# Nanobody mutations at the interface with ribosome-binding factor A

The target was ribosome-binding factor A.

Target sequence: MDSKRQSQIGELIKRNFASVLMEQGSYIYGAAMVTVTYVKVSPDLAQAKIYLSIYNADDTDAVLQKIINHTHVLKQALVPKIKSQIRRIPQIFFFYDETVDEMYRVDTLFKNIKEMYPPSVQEEE

Starting nanobody, numbered sequentially along the chain: QLQLVESGGGLVQAGGSMRLSCAASRNFISYVVGWHRQAPGKQRELVAKILVLFAEYADSVKGRFTISRDNTKNTVYLQMNSLKVEDTAVYYCAARSQSKKEPYWGQGTQVTVSS

All structures and binding outcomes described here were computed predictions, not measurements.

Design 1. The mutations A55Y and E56M changed two neighbouring residues in the nanobody's CDR2 loop. The starting design had no reliable placement on the target, so neither original residue had assignable contacts. Predicted binding was weaker. The placement remained uncertain, leaving no way to tell whether the added ring or the lost negative charge was responsible, and both mutations were dropped.

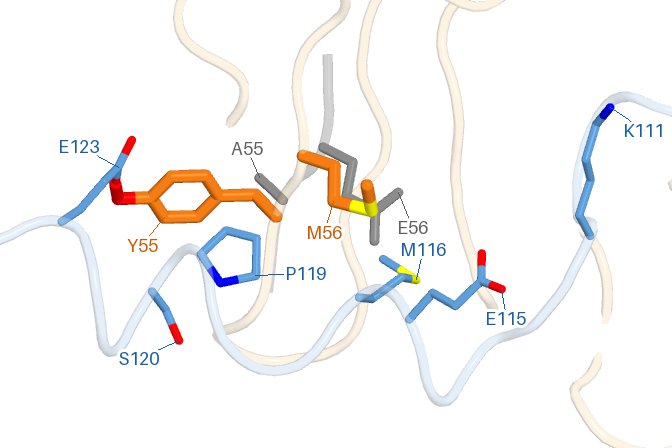
A55Y and E56M, with old side chains in gray, new ones in orange and target residues, including K111, E115, M116 and P119, in blue. Dashes in these pictures mark polar contacts in a single prediction; a bond that most other predictions lack is treated as absent in the text.

Design 2. S30Y put an aromatic ring into CDR1, while K101D reversed a charge in CDR3. Neither original residue had dependable target contacts. The pair was predicted to bind more weakly than the parent sequence, which was still the starting design. No trustworthy arrangement emerged to explain the loss or divide it between the mutations.

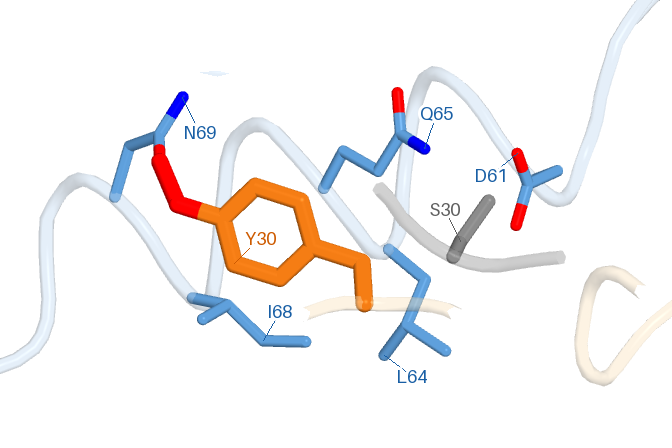
S30Y with target residues D61, L64, Q65, I68 and N69.

Design 3. F54I exchanged a CDR2 phenylalanine, whose partners on the target were undefined, for a branched aliphatic residue. The modelled interaction got weaker. Both side chains are hydrophobic, so the ring's size or flat shape may have mattered, but there were no reliable contacts to support that reading.

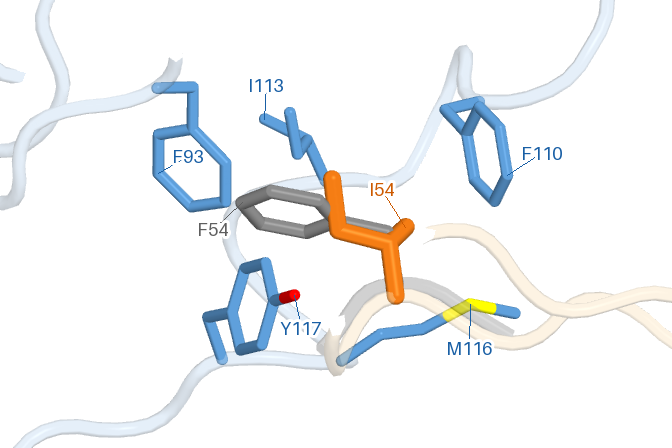
F54I in superimposed designs, with target residues F93, F110, I113, M116 and Y117.

Design 4. V52L lengthened a CDR2 side chain by one carbon, at a position that likewise had no assignable contacts. The modelled interface improved greatly, and this design became the parent sequence. The nanobody now took a defined position, with its L52 resting against target I68, F93 and F95. These residues form a hydrophobic patch spanning a helix and a strand, and leucine probably reached into it where valine fell short.

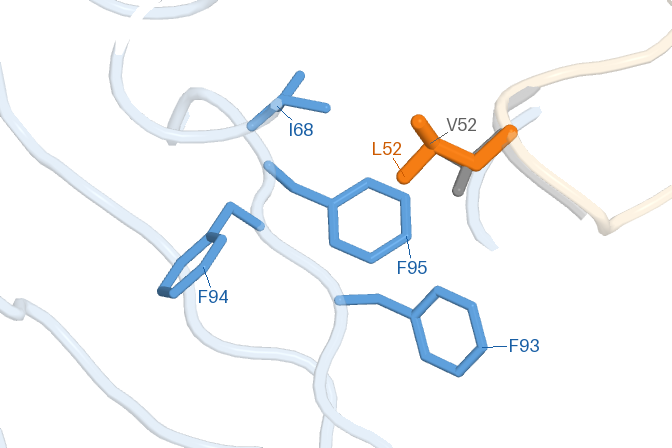
V52L in superimposed designs, with target residues I68, F93, F94 and F95.

Design 5. F54Y added a hydroxyl to the CDR2 ring that now lay against target Q47, K49, F93 and F95. Predicted binding was much weaker, and the nanobody could no longer be placed with confidence. The hydroxyl may have been crowded, or buried without a hydrogen-bond partner. Together with the isoleucine result in the starting design, this suggested a preference for a plain aromatic ring, and phenylalanine stayed.

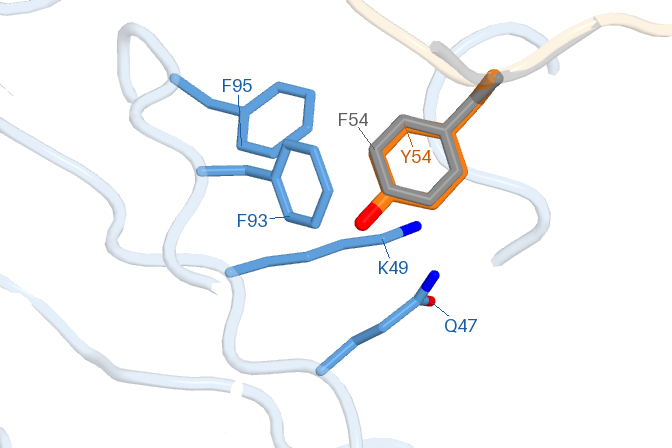
F54Y in superimposed designs, with target residues Q47, K49, F93 and F95.

Design 6. E102P introduced proline at a CDR3 position that made no consistent contact with the target. The modelled interface deteriorated sharply. Proline found no steady partner either, but the nanobody shifted and lost three interactions elsewhere: its Y31 hydrogen bond to target D61, its F54 contact with target Q47, and its R96 salt bridge to target E98. Proline restricts the backbone and may have reshaped the loop, which would explain such an effect from outside the contact surface.

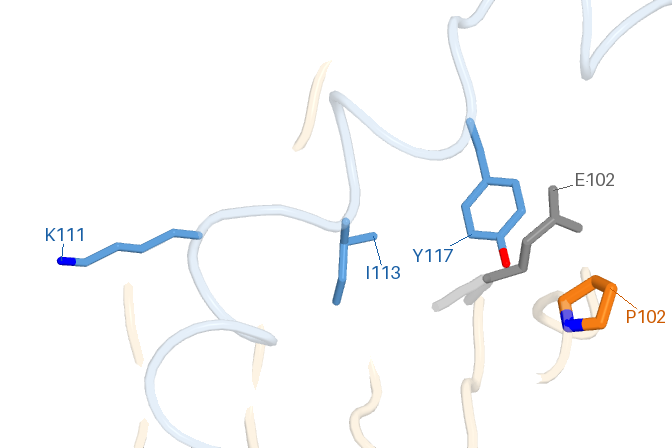
E102P with target residues K111, I113 and Y117.

Design 7. S99Q enlarged a CDR3 serine that touched target T60 and Y96 and hydrogen-bonded to target D61. This design was predicted to bind far more weakly and had no dependable binding geometry. Glutamine can also form hydrogen bonds, but its polar group sits farther from the backbone, and the longer chain probably did not fit the available space.

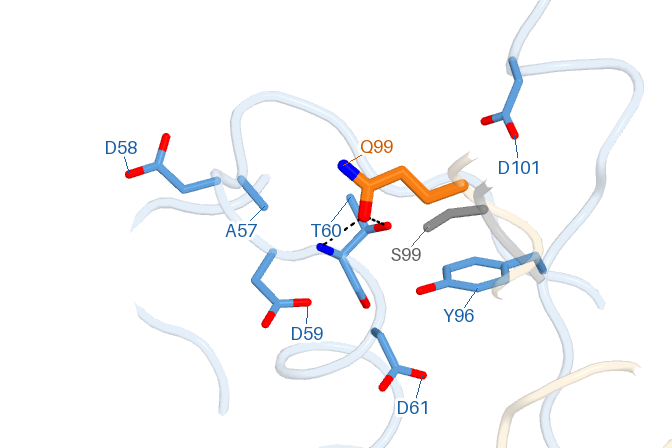
S99Q with target residues including D59, T60, D61 and Y96.

Design 8. R96F replaced a CDR3 arginine that formed a salt bridge with target E98, lay against target Y117 and hydrogen-bonded to that tyrosine's backbone. The modelled interaction got much weaker, and the nanobody's position became uncertain. Phenylalanine offers a packing surface but neither a positive charge nor a side-chain hydrogen-bond donor, so losing the polar interactions was the likely cause.

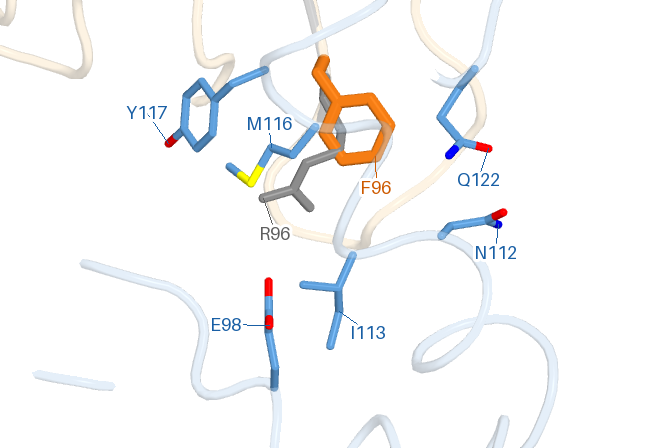
R96F with target residues including E98, I113, M116 and Y117.

Design 9. S97H placed an imidazole ring where a CDR3 serine had hydrogen-bonded to target D61. Predicted binding was far weaker, with no reliable complex to inspect. A serine hydroxyl can meet a carboxylate at close range, whereas the bulkier histidine may have held the loop away from the target helix.

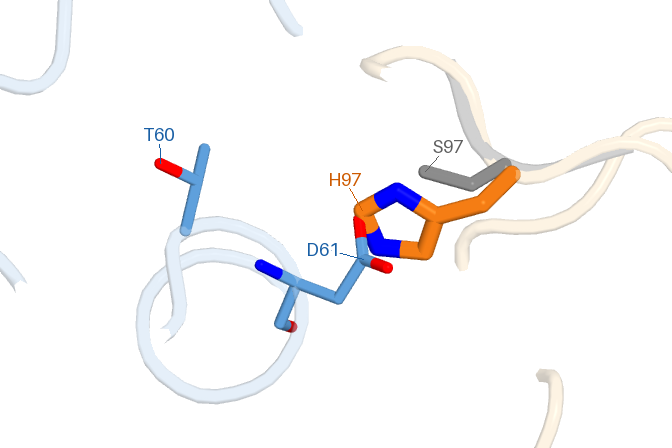
S97H in superimposed designs, with target residues T60 and D61.

Design 10. I29L moved the branch point of a CDR1 side chain that rested on Q65 and I68 of the target helix. The modelled interface deteriorated. Leucine kept the contact with I68 but lost the one with Q65. Since the two amino acids are isomers, shape was the likely explanation: branching next to the backbone, at the beta carbon, seemed to suit this surface better.

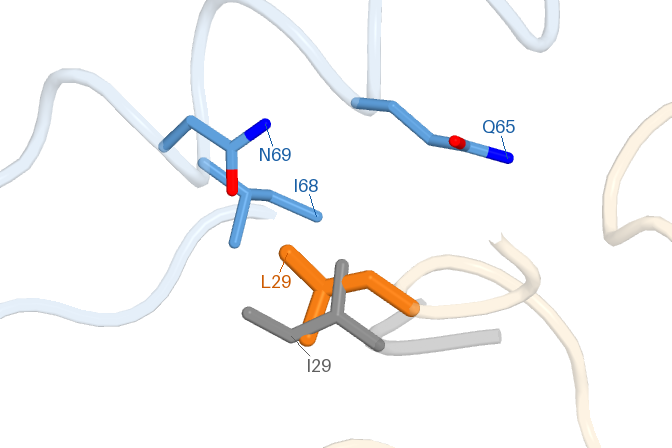
I29L with target residues Q65, I68 and N69.

Design 11. Y31R substituted arginine for a CDR1 tyrosine that hydrogen-bonded to target D61. The nanobody was predicted to bind much more weakly and lost its defined placement. Arginine can pair with aspartate, but opposite charges do not guarantee a workable geometry. The rigid tyrosine ring may have positioned its hydroxyl, or supported the loop, in a way the flexible arginine could not.

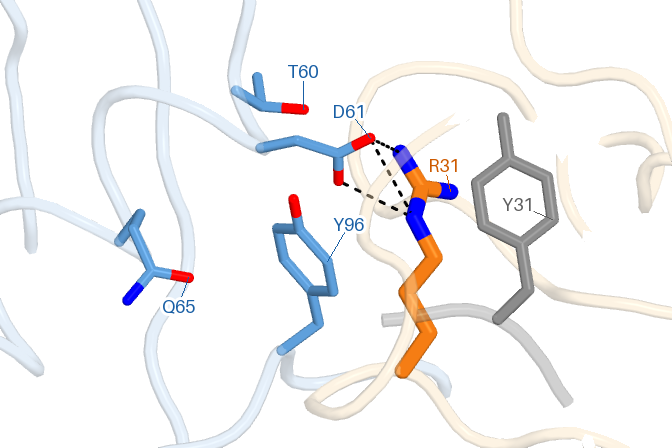
Y31R with target residues T60, D61, Q65 and Y96.

Design 12. L51V shortened a CDR2 leucine that touched target F95. Predicted binding was stronger, and the mutation joined V52L in the parent sequence. Valine still reached F95, while the nanobody shifted so that its S30 met target Q65 and its Q98 met target F95. The smaller side chain may have let the neighbouring loops settle closer, since the new contacts appeared away from the mutation itself.

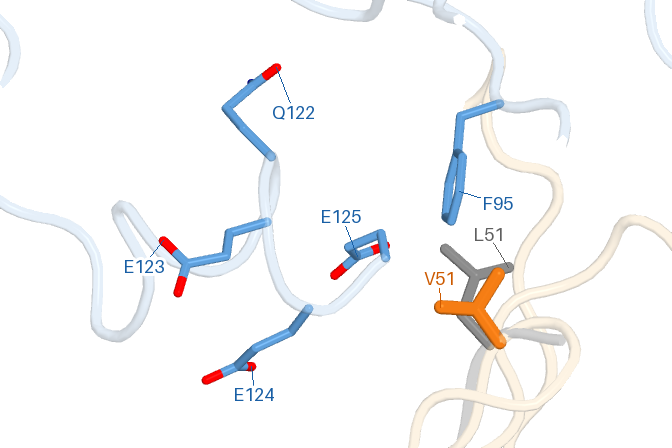
L51V with target residues F95, Q122, E123, E124 and E125.

Design 13. I29V trimmed the CDR1 residue lying on target Q65 and I68, and L53K put a charge on a CDR2 residue lying on target F93. Predicted binding was essentially unchanged, and neither mutation was kept. Valine held both helix contacts, consistent with a preference for beta branching. Lysine still touched F93 and added a hydrogen bond to target Q91, but the nanobody moved and its S30 lost contact with target Q65. Gains and losses may have cancelled, although the mutations were not tested separately.

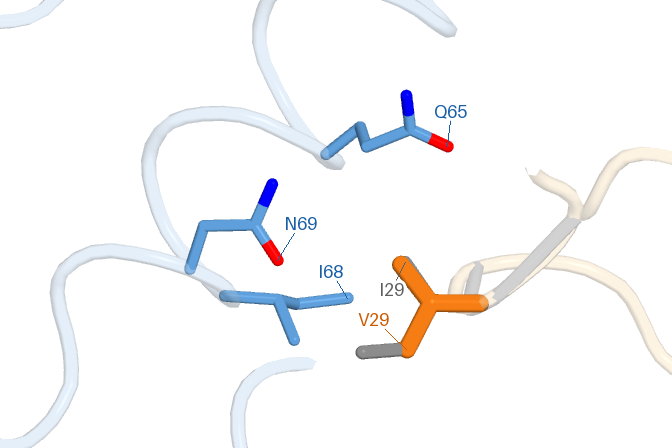
I29V in superimposed designs, with target residues Q65, I68 and N69.

Design 14. Q98N removed one methylene from a CDR3 glutamine that fitted against target L64, F95 and Y96 and hydrogen-bonded to the Y96 backbone. The modelled interaction became far weaker, and no convincing arrangement remained. Because asparagine retains the amide group, the result pointed to reach: the shorter chain probably could not cover the same surface while preserving the hydrogen bond.

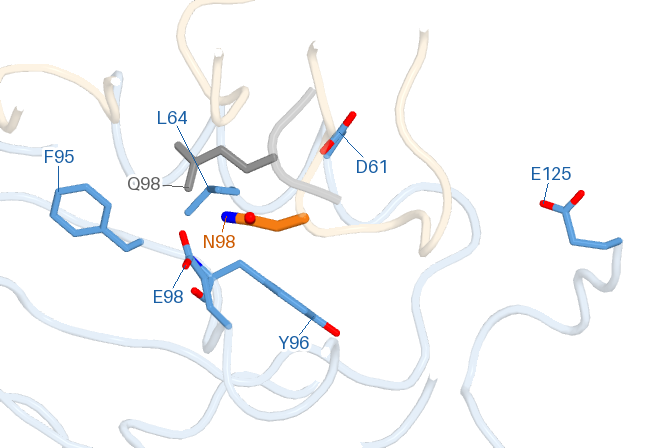
Q98N with target residues including D61, L64, F95 and Y96.

Design 15. S99L put a larger, hydrophobic residue in place of the CDR3 serine, which in the current parent sequence touched target T60 and Y96. The modelled interface deteriorated severely, leaving leucine's contacts undefined. Polar glutamine and nonpolar leucine had now fared alike here, which implicated bulk more than polarity.

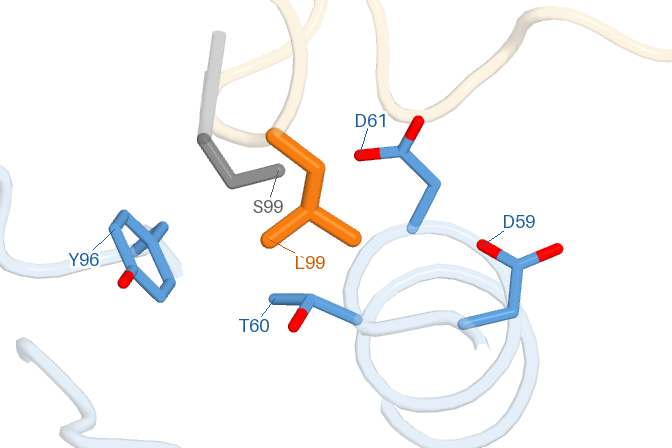
S99L in superimposed designs, with target residues D59, T60, D61 and Y96.

Design 16. L52F introduced an aromatic ring at the CDR2 position seated on target I68, F93 and F95. The modelled interaction was about as strong as before, and leucine was retained. Phenylalanine touched the same three residues, but the nanobody shifted: its I29 left target Q65 and I68, and its S30 left target L64. The patch apparently accepted either hydrophobic residue larger than valine, with any benefit from the ring perhaps offset in CDR1.

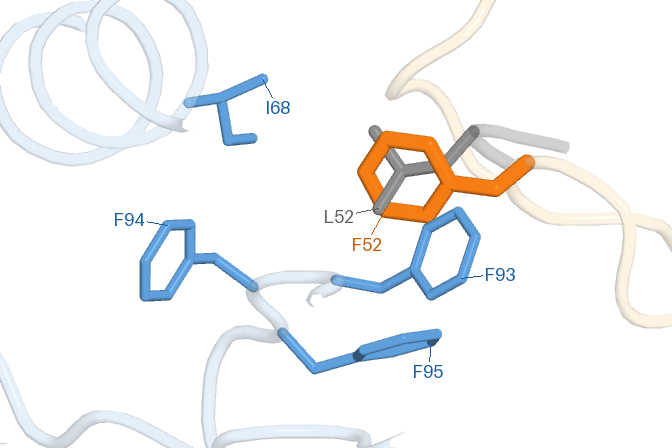
L52F with target residues I68, F93, F94 and F95.

Design 17. S97K brought a positive charge to the CDR3 position where serine both touched and hydrogen-bonded to target D61. This design was predicted to bind far more weakly, and its placement was unreliable. As with histidine, the side chain was probably too large for so close an approach, even though lysine could in principle pair with the aspartate.

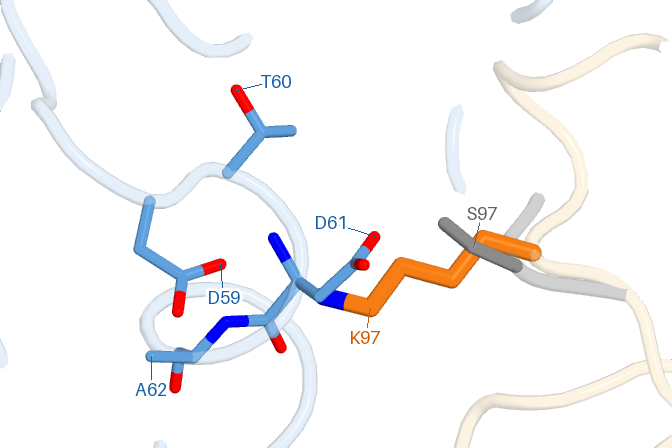
S97K in superimposed designs, with target residues D59, T60, D61 and A62.

Design 18. L53I reshaped the CDR2 side chain resting on target F93, and S99G removed the CDR3 side chain beside target T60 and Y96. The design was predicted to bind more tightly, and both mutations entered the parent sequence. The nanobody shifted, with isoleucine keeping the F93 contact and the glycine backbone forming a hydrogen bond to target E98. Glycine's small size and flexibility may have allowed that approach, in keeping with the poor results for larger residues there, but neither mutation could be credited alone.

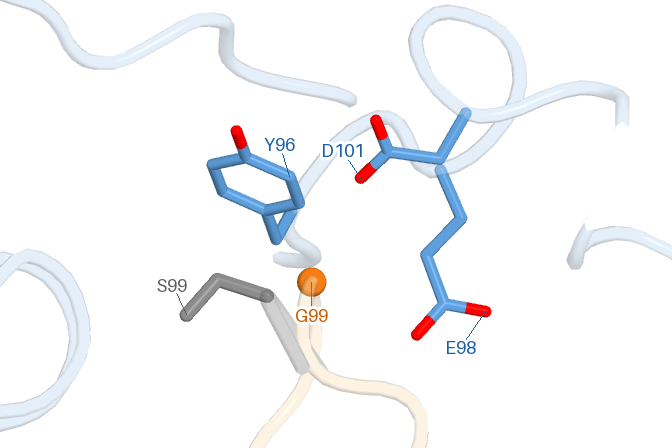
S99G in superimposed designs, with target residues Y96, E98 and D101.

Design 19. Q98W placed an indole ring at the CDR3 position where glutamine still lay against target L64, F95 and Y96 and hydrogen-bonded to the Y96 backbone. Predicted binding was much weaker, with no well-defined complex, and glutamine stayed. Tryptophan was probably too bulky, despite the hydrophobic neighbours. Since the shorter asparagine had also fared badly, the site seemed to require glutamine's particular length and shape.

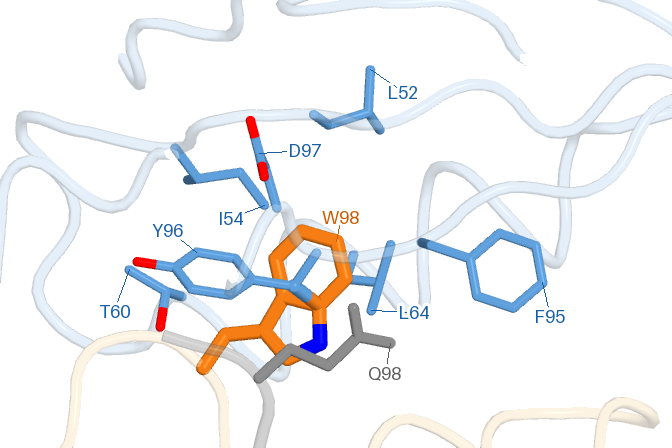
Q98W with target residues including T60, L64, F95 and Y96.

The best design overall was design 18, which carried L51V, V52L, L53I and S99G. Its predicted binding was far stronger than that of the starting design, although confidence in the modelled interface was only moderate.

Final nanobody: QLQLVESGGGLVQAGGSMRLSCAASRNFISYVVGWHRQAPGKQRELVAKIVLIFAEYADSVKGRFTISRDNTKNTVYLQMNSLKVEDTAVYYCAARSQGKKEPYWGQGTQVTVSS

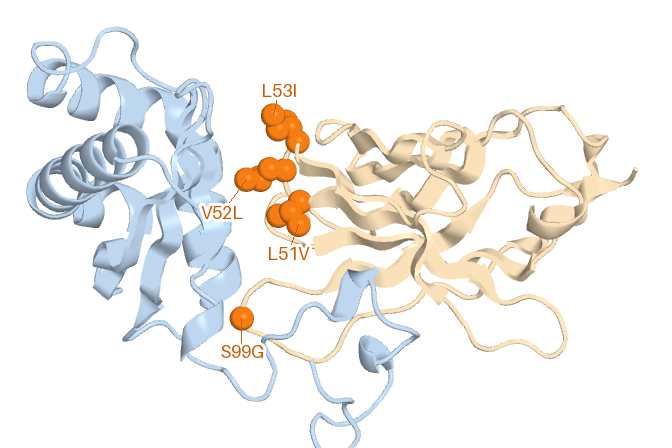
The whole final complex, with the target in pale blue, the nanobody in pale orange and the side chains that differ from the start as orange spheres.

The predictions favored a hydrophobic CDR2 covering target I68, F93 and F95. Nanobody position 52 gave the largest gain and called for more reach than valine, with leucine and phenylalanine performing similarly. Beside it, valine was preferred to leucine at 51, and phenylalanine was preferred at 54, where it also met target Q47 and K49. Position 53, against target F93, appeared more tolerant, though it was changed only alongside other mutations.

Along the target helix, the predictions favored a beta-branched residue at nanobody position 29 against target Q65 and I68, and tyrosine at 31 and serine at 97 beside target D61. In the final design, nanobody S30 supplied the hydrogen bond to that aspartate. Elsewhere in CDR3, they favored arginine at 96 for its salt bridge with target E98, glutamine at 98 to reach the target Y96 backbone, and a very small residue, glycine or serine, at 99.

The changes to avoid in the nanobody, according to these predictions, were added bulk at 97 or 99, a shorter or much larger residue at 98, loss of the arginine at 96, tyrosine or isoleucine at 54, leucine at 29 and proline at 102. Long, positively charged residues at 31 or 97 were also disfavored, suggesting that fit around target D61 mattered more than matching its charge.